The target is Carrier domain-containing protein, with the sequence: MKPLNEAEARSLVEEAIAQVVPDADFTLVGPDDKFRDVLELDSLDFLSLVELLSERAGIRIDEEDYPDLTTLSATTRFLVERTGGGRGA

The starting nanobody, numbered sequentially rather than by an antibody scheme, is: DVQLVESGGGLVQAGGSLRLSCAASGFTGGPGDMYWGRQAPGKGREWVSGIFGDGSRTAYAKSVKGRFTISRDNAKNTLYLQMNNLKPEDTALYYCARLPSNDPFALYWGQGTQVTVSS

Predicted complex (target, then binder):
């Protein structure tokens, strides 16, 4: 597990999405927009994104976590908390 | 009522194969996009493989790619997972579930079928 600050986590999220959807235009996505809708990620793209986030952040992401992975801001916060949150990982 | 029923699990030696089935019923317009997930002892549930409702696209977790094959028979409303070259780390309760389109809270899943791979 590797602690991430907010900027590192945001960069990781955007890079992972760009790998799943190479044509992603993040200028279209506000931090609280549901990025799956704006970027038109299908259901399988989302599962691939979960795999990439888990691998690159070095964390386990389970189905109960999926509701936290809806906006860029929420996903970023999730990674910050899961990699270096107060509970000490 | 909506129902998903898995079958085909069992005890198998490492290197062996199993084929899991998931019978779906009660879905208006069919079950839609679906996936297989698994839950190993002491861990949360993770996805394994997904497939579009029409079968046109598939996806696999890195840990199973090349060993597992997802398929479906829409005439029978049945989802399959062919598991080859099984490893002890594949030991888990395997379940099928409906993929949410854009709502991660609208999951339907079955009770699961146990797969145990002995070393």
């Amino acid at each position: 597990m590797k602690p991430l600050n907010e900027a590192e986590a945001r960069s990781l999220v955007e890079e992972a999405i760009a790998q799943v959807v190479p044509d992603a235009d993040f200028t279209l996505v506000g931090p609280d927009d549901k990025f799956r809708d704006v970027l038109e990620l299908d259901s399988l793209d989302f599962l691939s994104l979960v795999e990439l986030l888990s691998e690159r952040a070095g964390i386990r992401i389970d189905e109960e976590d999926y509701p936290d992975l809806t906006t860029l801001s929420a996903t970023t916060r999730f990674l910050v908390e899961r990699t270096g949150g107060g509970r000490g990982a | 009522d909506v129902q998903l029923v898995e079958s085909g699990g069992g005890l198998v030696q490492a290197g062996g194969s199993l084929r899991l089935s998931c019978a779906a019923s009660g879905f208006t317009g069919g079950p839609g996009d679906m996936y297989w997930g698994r839950q190993a002892p002491g861990k949360g549930r993770e996805w394994v493989s997904g497939i579009f409702g029409d079968g046109s696209r598939t996806a696999y977790a890195k840990s199973v790619k090349g060993r597992f094959t997802i398929s479906r028979d829409n005439a029978k409303n049945t989802l399959y997972l062919q598991m080859n070259n099984l490893k002890p780390e594949d030991t888990a309760l395997y379940y099928c579930a409906r993929l949410p389109s854009n709502d991660p809270f609208a999951l339907y899943w079955g009770q699961g079928t146990q797969v145990t791979v002995s070393s």

All structures and binding outcomes here are computer predictions, not measurements.

## Variant 1: position 107

The first change is L to T at position 107, in the binder's CDR3. Compared with the starting design, it produces looser predicted binding. Neither settles into a reliable pose, so contacts cannot explain why. The starting design remains the current lead.

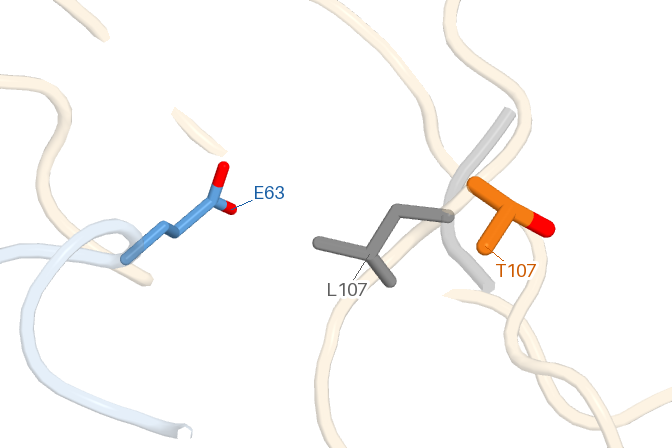
L to T at position 107, with the old side chain gray, the new one orange and target E63 blue. These views use one predicted model apiece and draw its polar contacts as dashes; the discussion ignores those that don't recur across predictions.

## Variant 2: position 99

Changing L to F at position 99, also in CDR3, strengthens predicted binding. A defined pose emerges, with F99 against target S43, F46 and L47. The larger ring probably fills this mostly hydrophobic patch better. This variant becomes the current lead.

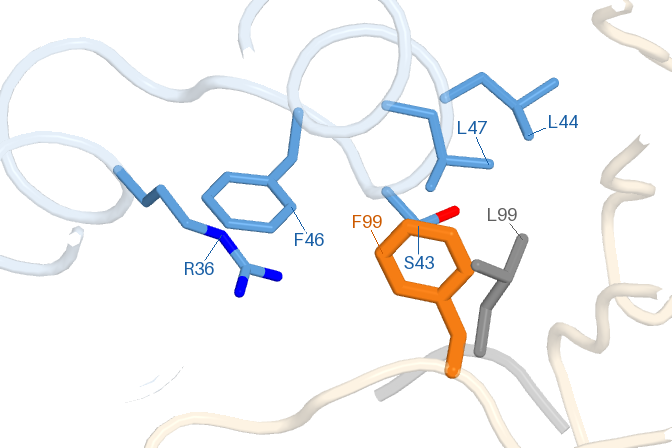
L to F at position 99, with target S43, F46 and L47.

## Variant 3: positions 35, 57, 99, 102

The changes are Y to Q at position 35, R to S at 57, F to T at 99 and N to Y at 102. Y35 hydrogen-bonds to target E63, R57 forms salt bridges with target D42 and D45, F99 covers the hydrophobic patch, and N102 grazes target D37. What this variant does to predicted binding is reduce it sharply. No reliable pose remains, plausibly because several anchors go at once.

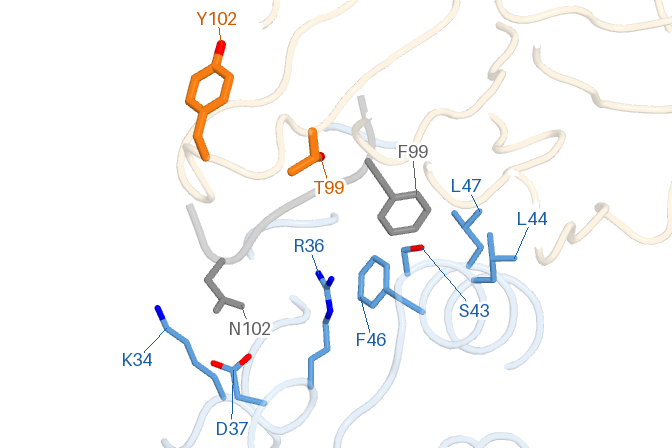
F to T at position 99 and N to Y at 102, overlaid on the earlier pose, with target D37, F46 and L47.

## Variant 4: positions 33, 102, 107

This variant changes D to S at position 33, N to S at 102 and L to E at 107. D33 hydrogen-bonds to target S43, while N102 and L107 brush target D37 and E63, respectively. Together, the changes strongly disfavor modelled binding. The pose becomes uncertain, and this variant alone cannot separate their effects.

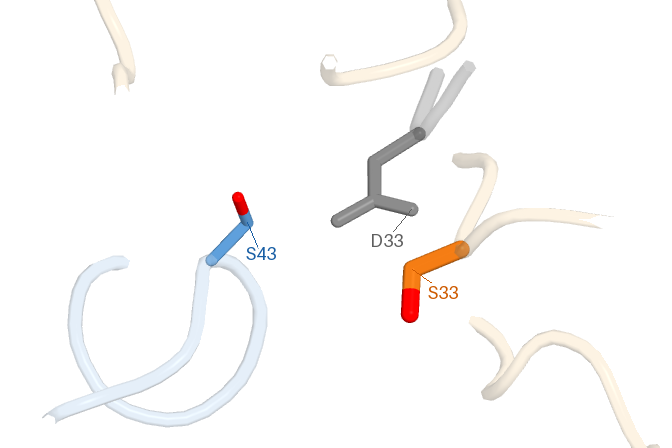
D to S at position 33, with target S43.

## Variant 5: position 33

Here D to S at position 33, the CDR1 partner of target S43, stands alone. Its predicted affinity comes out far behind the current lead's, with no dependable pose. This change could therefore account for the previous result. Serine may lack the reach or charge needed here.

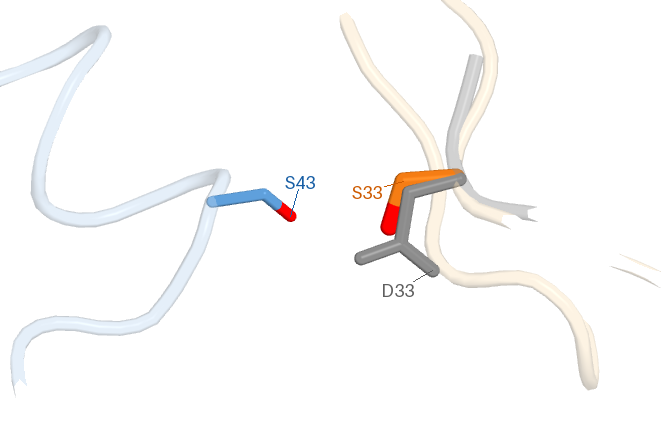
D to S at position 33, overlaid on the earlier pose, with target S43.

## Variant 6: positions 33, 102, 107

Next come D to R at position 33, N to H at 102 and L to I at 107, which face target S43, D37 and E63, respectively. In the model, the combination seems highly unfavorable to binding. The binder finds no settled placement; losing D33 is again a likely cause.

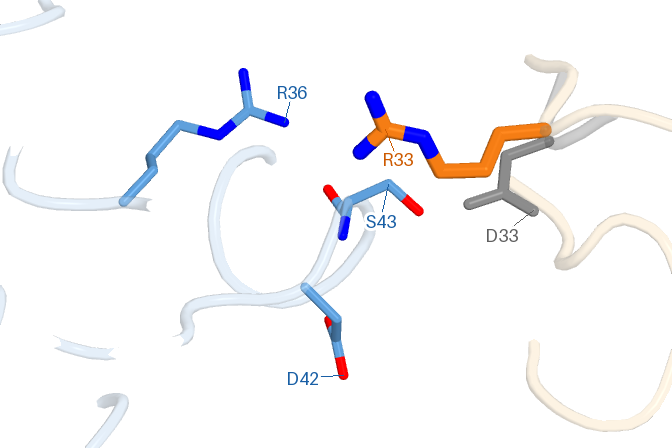
D to R at position 33, overlaid on the earlier pose, with target R36, D42 and S43.

## Variant 7: position 59

A to M at position 59 enlarges a CDR2 side chain resting on target L44. It produces much looser predicted binding and no clear pose. Alanine probably fits a space too tight for methionine.

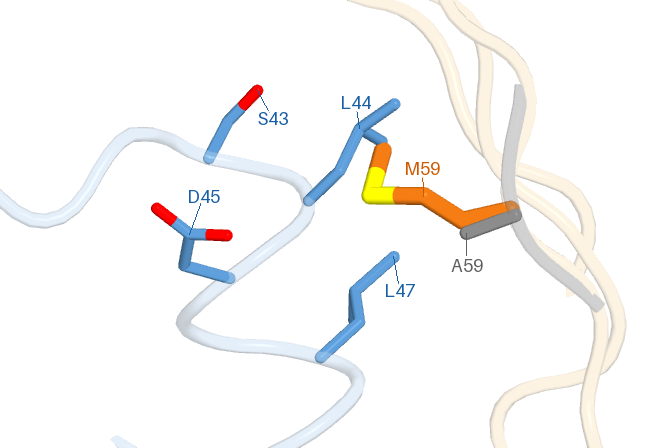
A to M at position 59, overlaid on the earlier pose, with target L44 and L47.

## Variant 8: positions 50, 57, 99, 102

This variant combines G to I at position 50, R to A at 57, F to T at 99 and N to K at 102. G50 skims target L44 and L47, R57 and F99 supply salt bridges and packing, and N102 grazes target D37. The set greatly weakens predicted binding. The pose is unresolved, perhaps through both crowding at 50 and lost anchors.

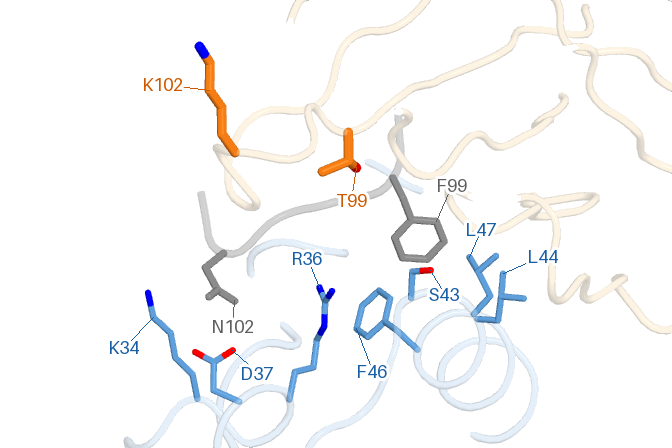
F to T at position 99 and N to K at 102, overlaid on the earlier pose, with target D37, F46 and L47.

## Variant 9: position 52

F to I at position 52 replaces a CDR2 ring lying against target D42 and L44. Its effect on predicted binding is to improve it. I52 keeps only the L44 contact, and binder F105 takes over from F99 against target F46. A smaller, branched side chain may fit the target's leucine more comfortably. The current lead now carries F99 and I52.

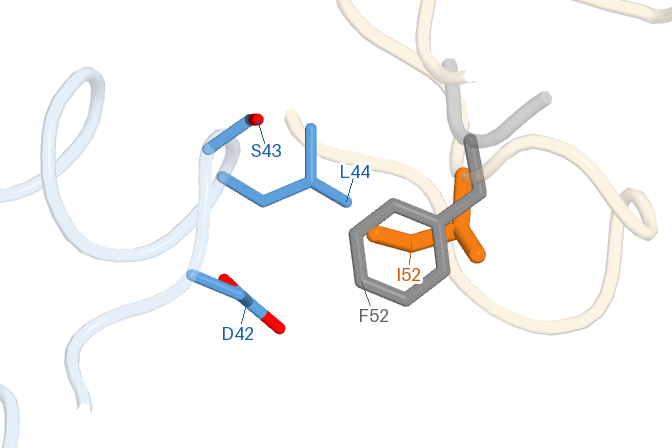
F to I at position 52, with target D42 and L44.

## Variant 10: positions 99, 101, 104, 106

CDR3 receives F to L at position 99, S to G at 101, P to N at 104 and A to D at 106. F99 rests on target S43 and L47, P104 brushes target R36, and the others make no lasting contact. The combination disfavors predicted binding. L99 keeps the same partners and the loop gains contacts with target R36, but binder F105 leaves target F46 to binder P100. Losing the ring at 99 may be the cost, consistent with variant 2.

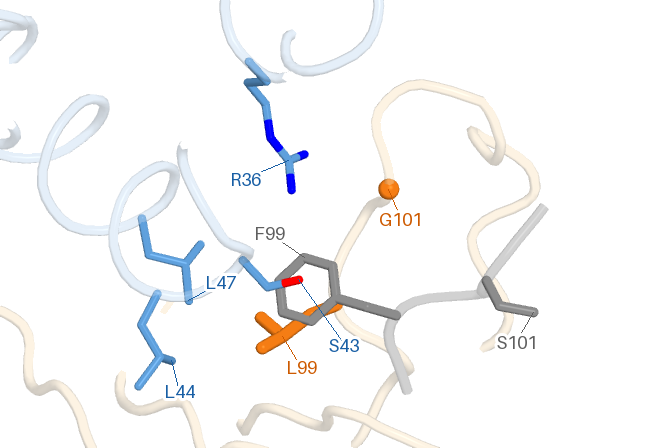
F to L at position 99 and S to G at 101, with target R36, S43 and L47.

## Variant 11: position 50

G to K at position 50 adds a long, charged side chain where glycine skims target L44 and L47. Predicted affinity falls far behind the current lead's, and no reliable pose survives. Lysine probably finds neither room nor a compensating charge beside these leucines.

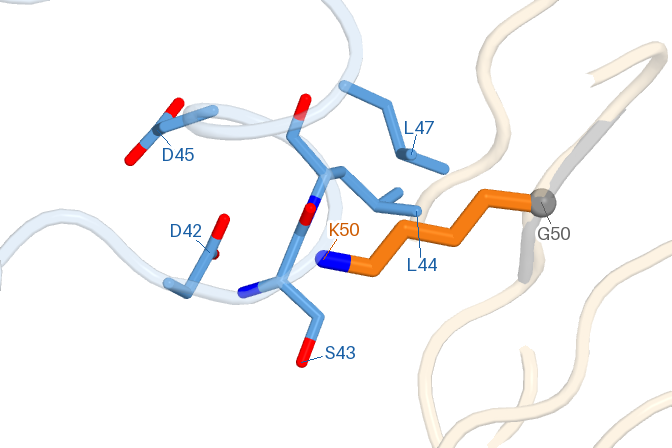
G to K at position 50, overlaid on the earlier pose, with target L44 and L47.

## Variant 12: position 57

R to M at position 57 replaces a residue that pairs with target D42 and lies along target L44. The change appears very unfavorable to modelled binding, leaving the pose undefined. Methionine can pack but cannot form a salt bridge, which suggests the charge matters.

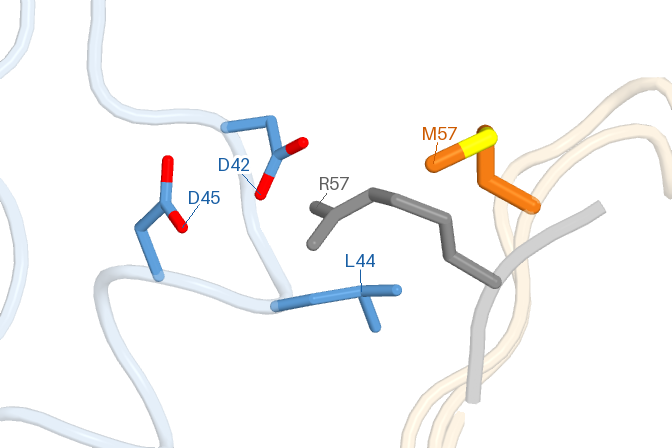
R to M at position 57, with target D42, L44 and D45.

## Variant 13: positions 50, 57, 99, 104

The changes are G to Y at position 50, R to D at 57, F to L at 99 and P to A at 104. The first three face the target's D42 to L47 stretch, and P104 grazes target R36. They produce far looser predicted binding, without a trustworthy pose. Bulk at 50 and repulsion between binder D57 and the target's aspartates are plausible causes.

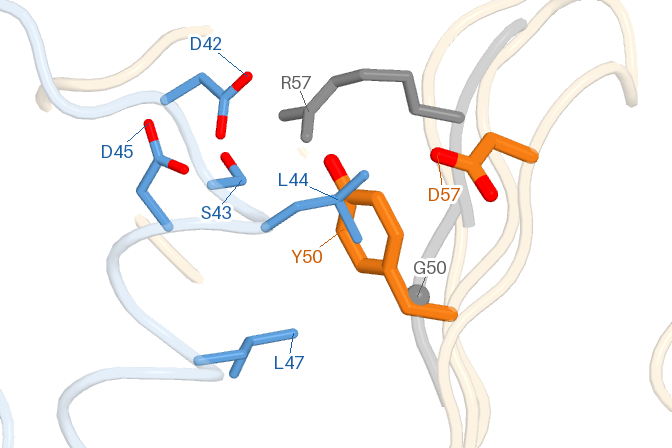
G to Y at position 50 and R to D at 57, with target D42, L44 and D45.

## Variant 14: position 105

F to R at position 105 removes a ring touching target F46, Y66, P67 and T70. It leaves predicted binding essentially unchanged. R105 finds no steady partner, and binder W47 loses its hydrogen bond to the backbone of target L47. These contacts apparently contribute little overall. The current lead keeps F105.

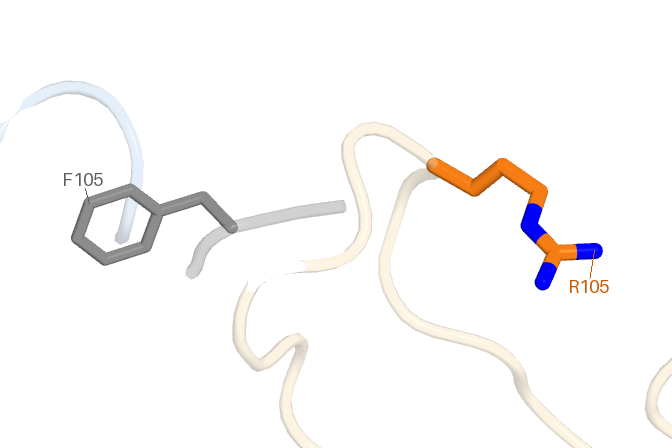
F to R at position 105, with the old binder overlaid on the new pose and no target residue close enough to draw.

## Variant 15: positions 30, 101, 105, 107

This variant makes G to S at position 30, S to G at 101, F to V at 105 and L to T at 107. Only F105, around target Y66 and P67, and L107, on target E63, have steady contacts beforehand. What the set does to predicted binding is improve it.

V105 retains target P67 and T107 leaves target E63. The backbone of binder N102 now hydrogen-bonds to target R36, and binder P104 meets target Y66. Glycine may let CDR3 resettle, though no change is isolated. All four join the current lead.

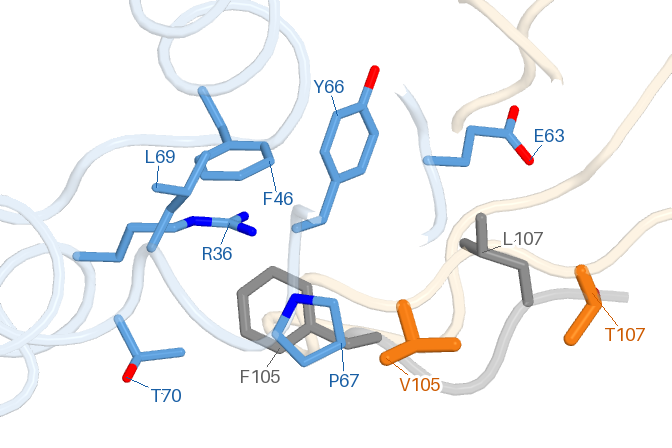
F to V at position 105 and L to T at 107, with target E63, Y66 and P67.

## Variant 16: positions 32, 100, 104

The changes are G to P at position 32, P to V at 100 and P to N at 104. Only P104 steadily touches the target, at F46 and Y66. Together they favor predicted binding, and all enter the current lead.

N104 keeps that packing and adds hydrogen bonds to target R36 and the backbone of target Y66 and L69. Binder F99 gains target F46 and Y66, and binder W47 bonds to target E51, while binder D33 loses its bond to target S43. Asparagine's amide, both donor and acceptor, probably helps, but the other changes may reshape the loops, and N104 did not rescue variant 10.

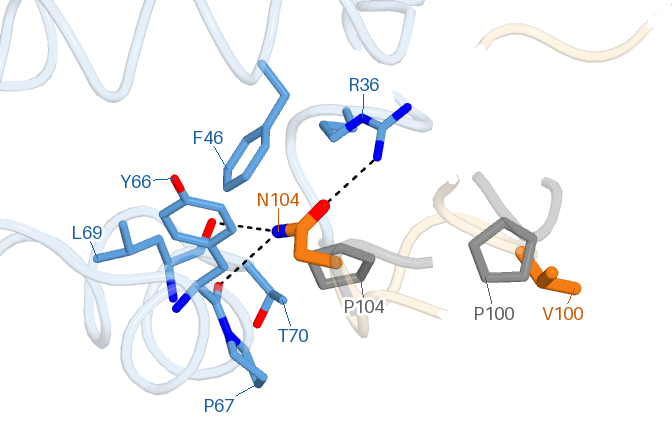
P to N at position 104 and P to V at 100, with target R36, Y66 and L69.

## Variant 17: positions 32, 52, 104

Next are P to A at position 32, I to L at 52 and N to P at 104. P32 has no steady partner, I52 touches target L44, and N104 holds the bonds just described. Predicted affinity comes out behind the current lead's. L52 and P104 still pack, but proline cannot make the amide's hydrogen bonds, a likely though unisolated cause.

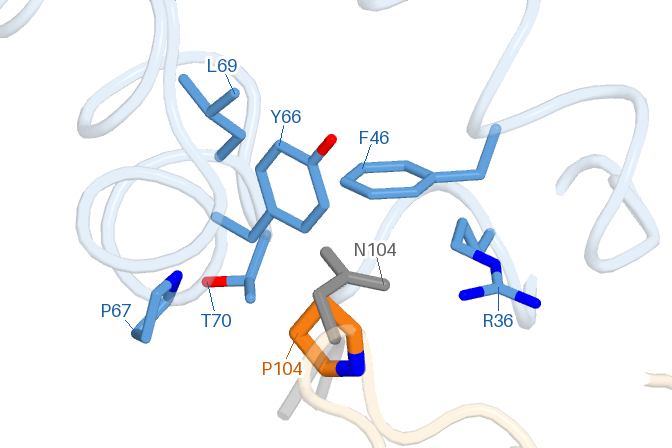
N to P at position 104, with target R36, Y66 and L69.

## Variant 18: positions 50, 102, 104

This variant changes G to Y at position 50, N to R at 102 and N to F at 104. G50 grazes target L44, N102 hydrogen-bonds to target R36 and D37, and N104 to target R36, Y66 and L69. The set seems strongly unfavorable to predicted binding.

All three new residues touch the target, with Y50 bonding to its S43. Yet the asparagines' hydrogen bonds vanish, and binder Y35, R57 and A59 lose target L47, D45 and L44, respectively. The added bulk probably displaces better contacts.

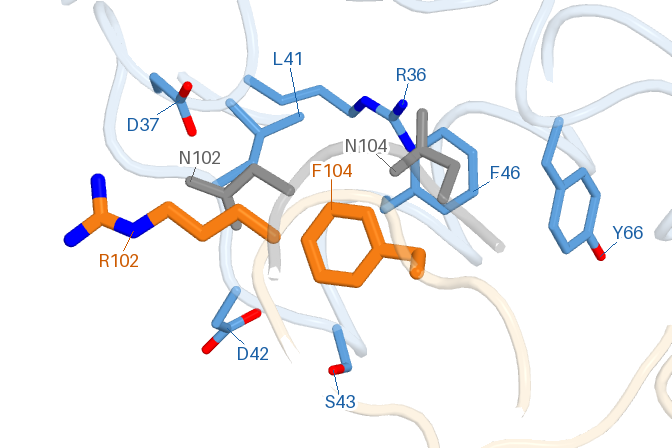
N to F at position 104 and N to R at 102, with target R36, D37 and F46.

## Variant 19: positions 101, 102, 105

The changes are G to S at position 101, N to R at 102 and V to F at 105. G101 brushes target R36, N102 bonds to target R36 and D37, and V105 grazes target P67. Together they produce looser predicted binding. F105 packs more widely, but R102 lacks the bond to target D37, which binder D103 now approaches. The lost bond and like-charge repulsion may outweigh the packing.

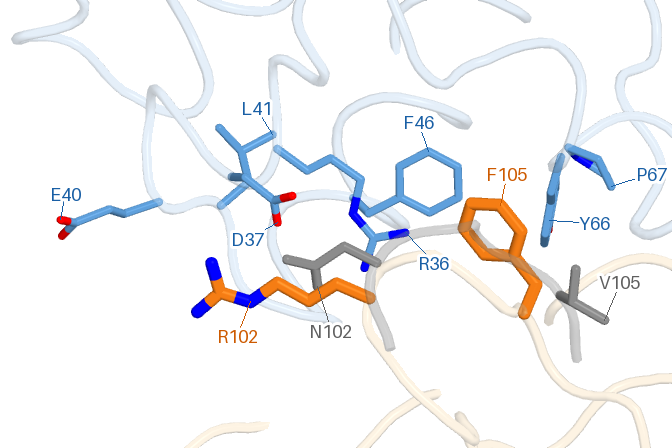
N to R at position 102 and V to F at 105, with target R36, D37 and Y66.

## What the predictions favor

The best design overall is variant 16, which also carries the changes from variants 2, 9 and 15: DVQLVESGGGLVQAGGSLRLSCAASGFTGSPPDMYWGRQAPGKGREWVSGIIGDGSRTAYAKSVKGRFTISRDNAKNTLYLQMNNLKPEDTALYYCARFVGNDNVATYWGQGTQVTVSS

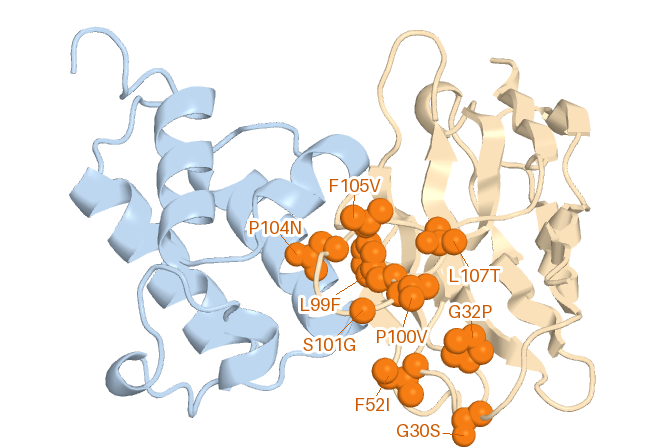
The final complex, with the target pale blue, the binder pale orange and side chains that differ from the start as orange spheres.

The predictions favor close hydrophobic packing on target L44, F46 and L47, with an aromatic ring at binder position 99, isoleucine at 52 and small residues at 50 and 59. Polar partners surround this patch: positively charged R57 for target D42 and D45, N102 for target R36 and D37, and N104 for target R36 and the backbone of Y66 and L69. Binder Y35 and Y95 bond to target E63, and binder W47 to target E51. These aromatic residues and the two asparagines are never tested singly.

The predictions argue against bulk at 50 or 59, removing the charge at 57, and replacing binder D33, although its bond to target S43 is absent from the best design. Position 105 appears not to need a ring, and extra contacts seem a poor trade when they displace existing hydrogen bonds and salt bridges.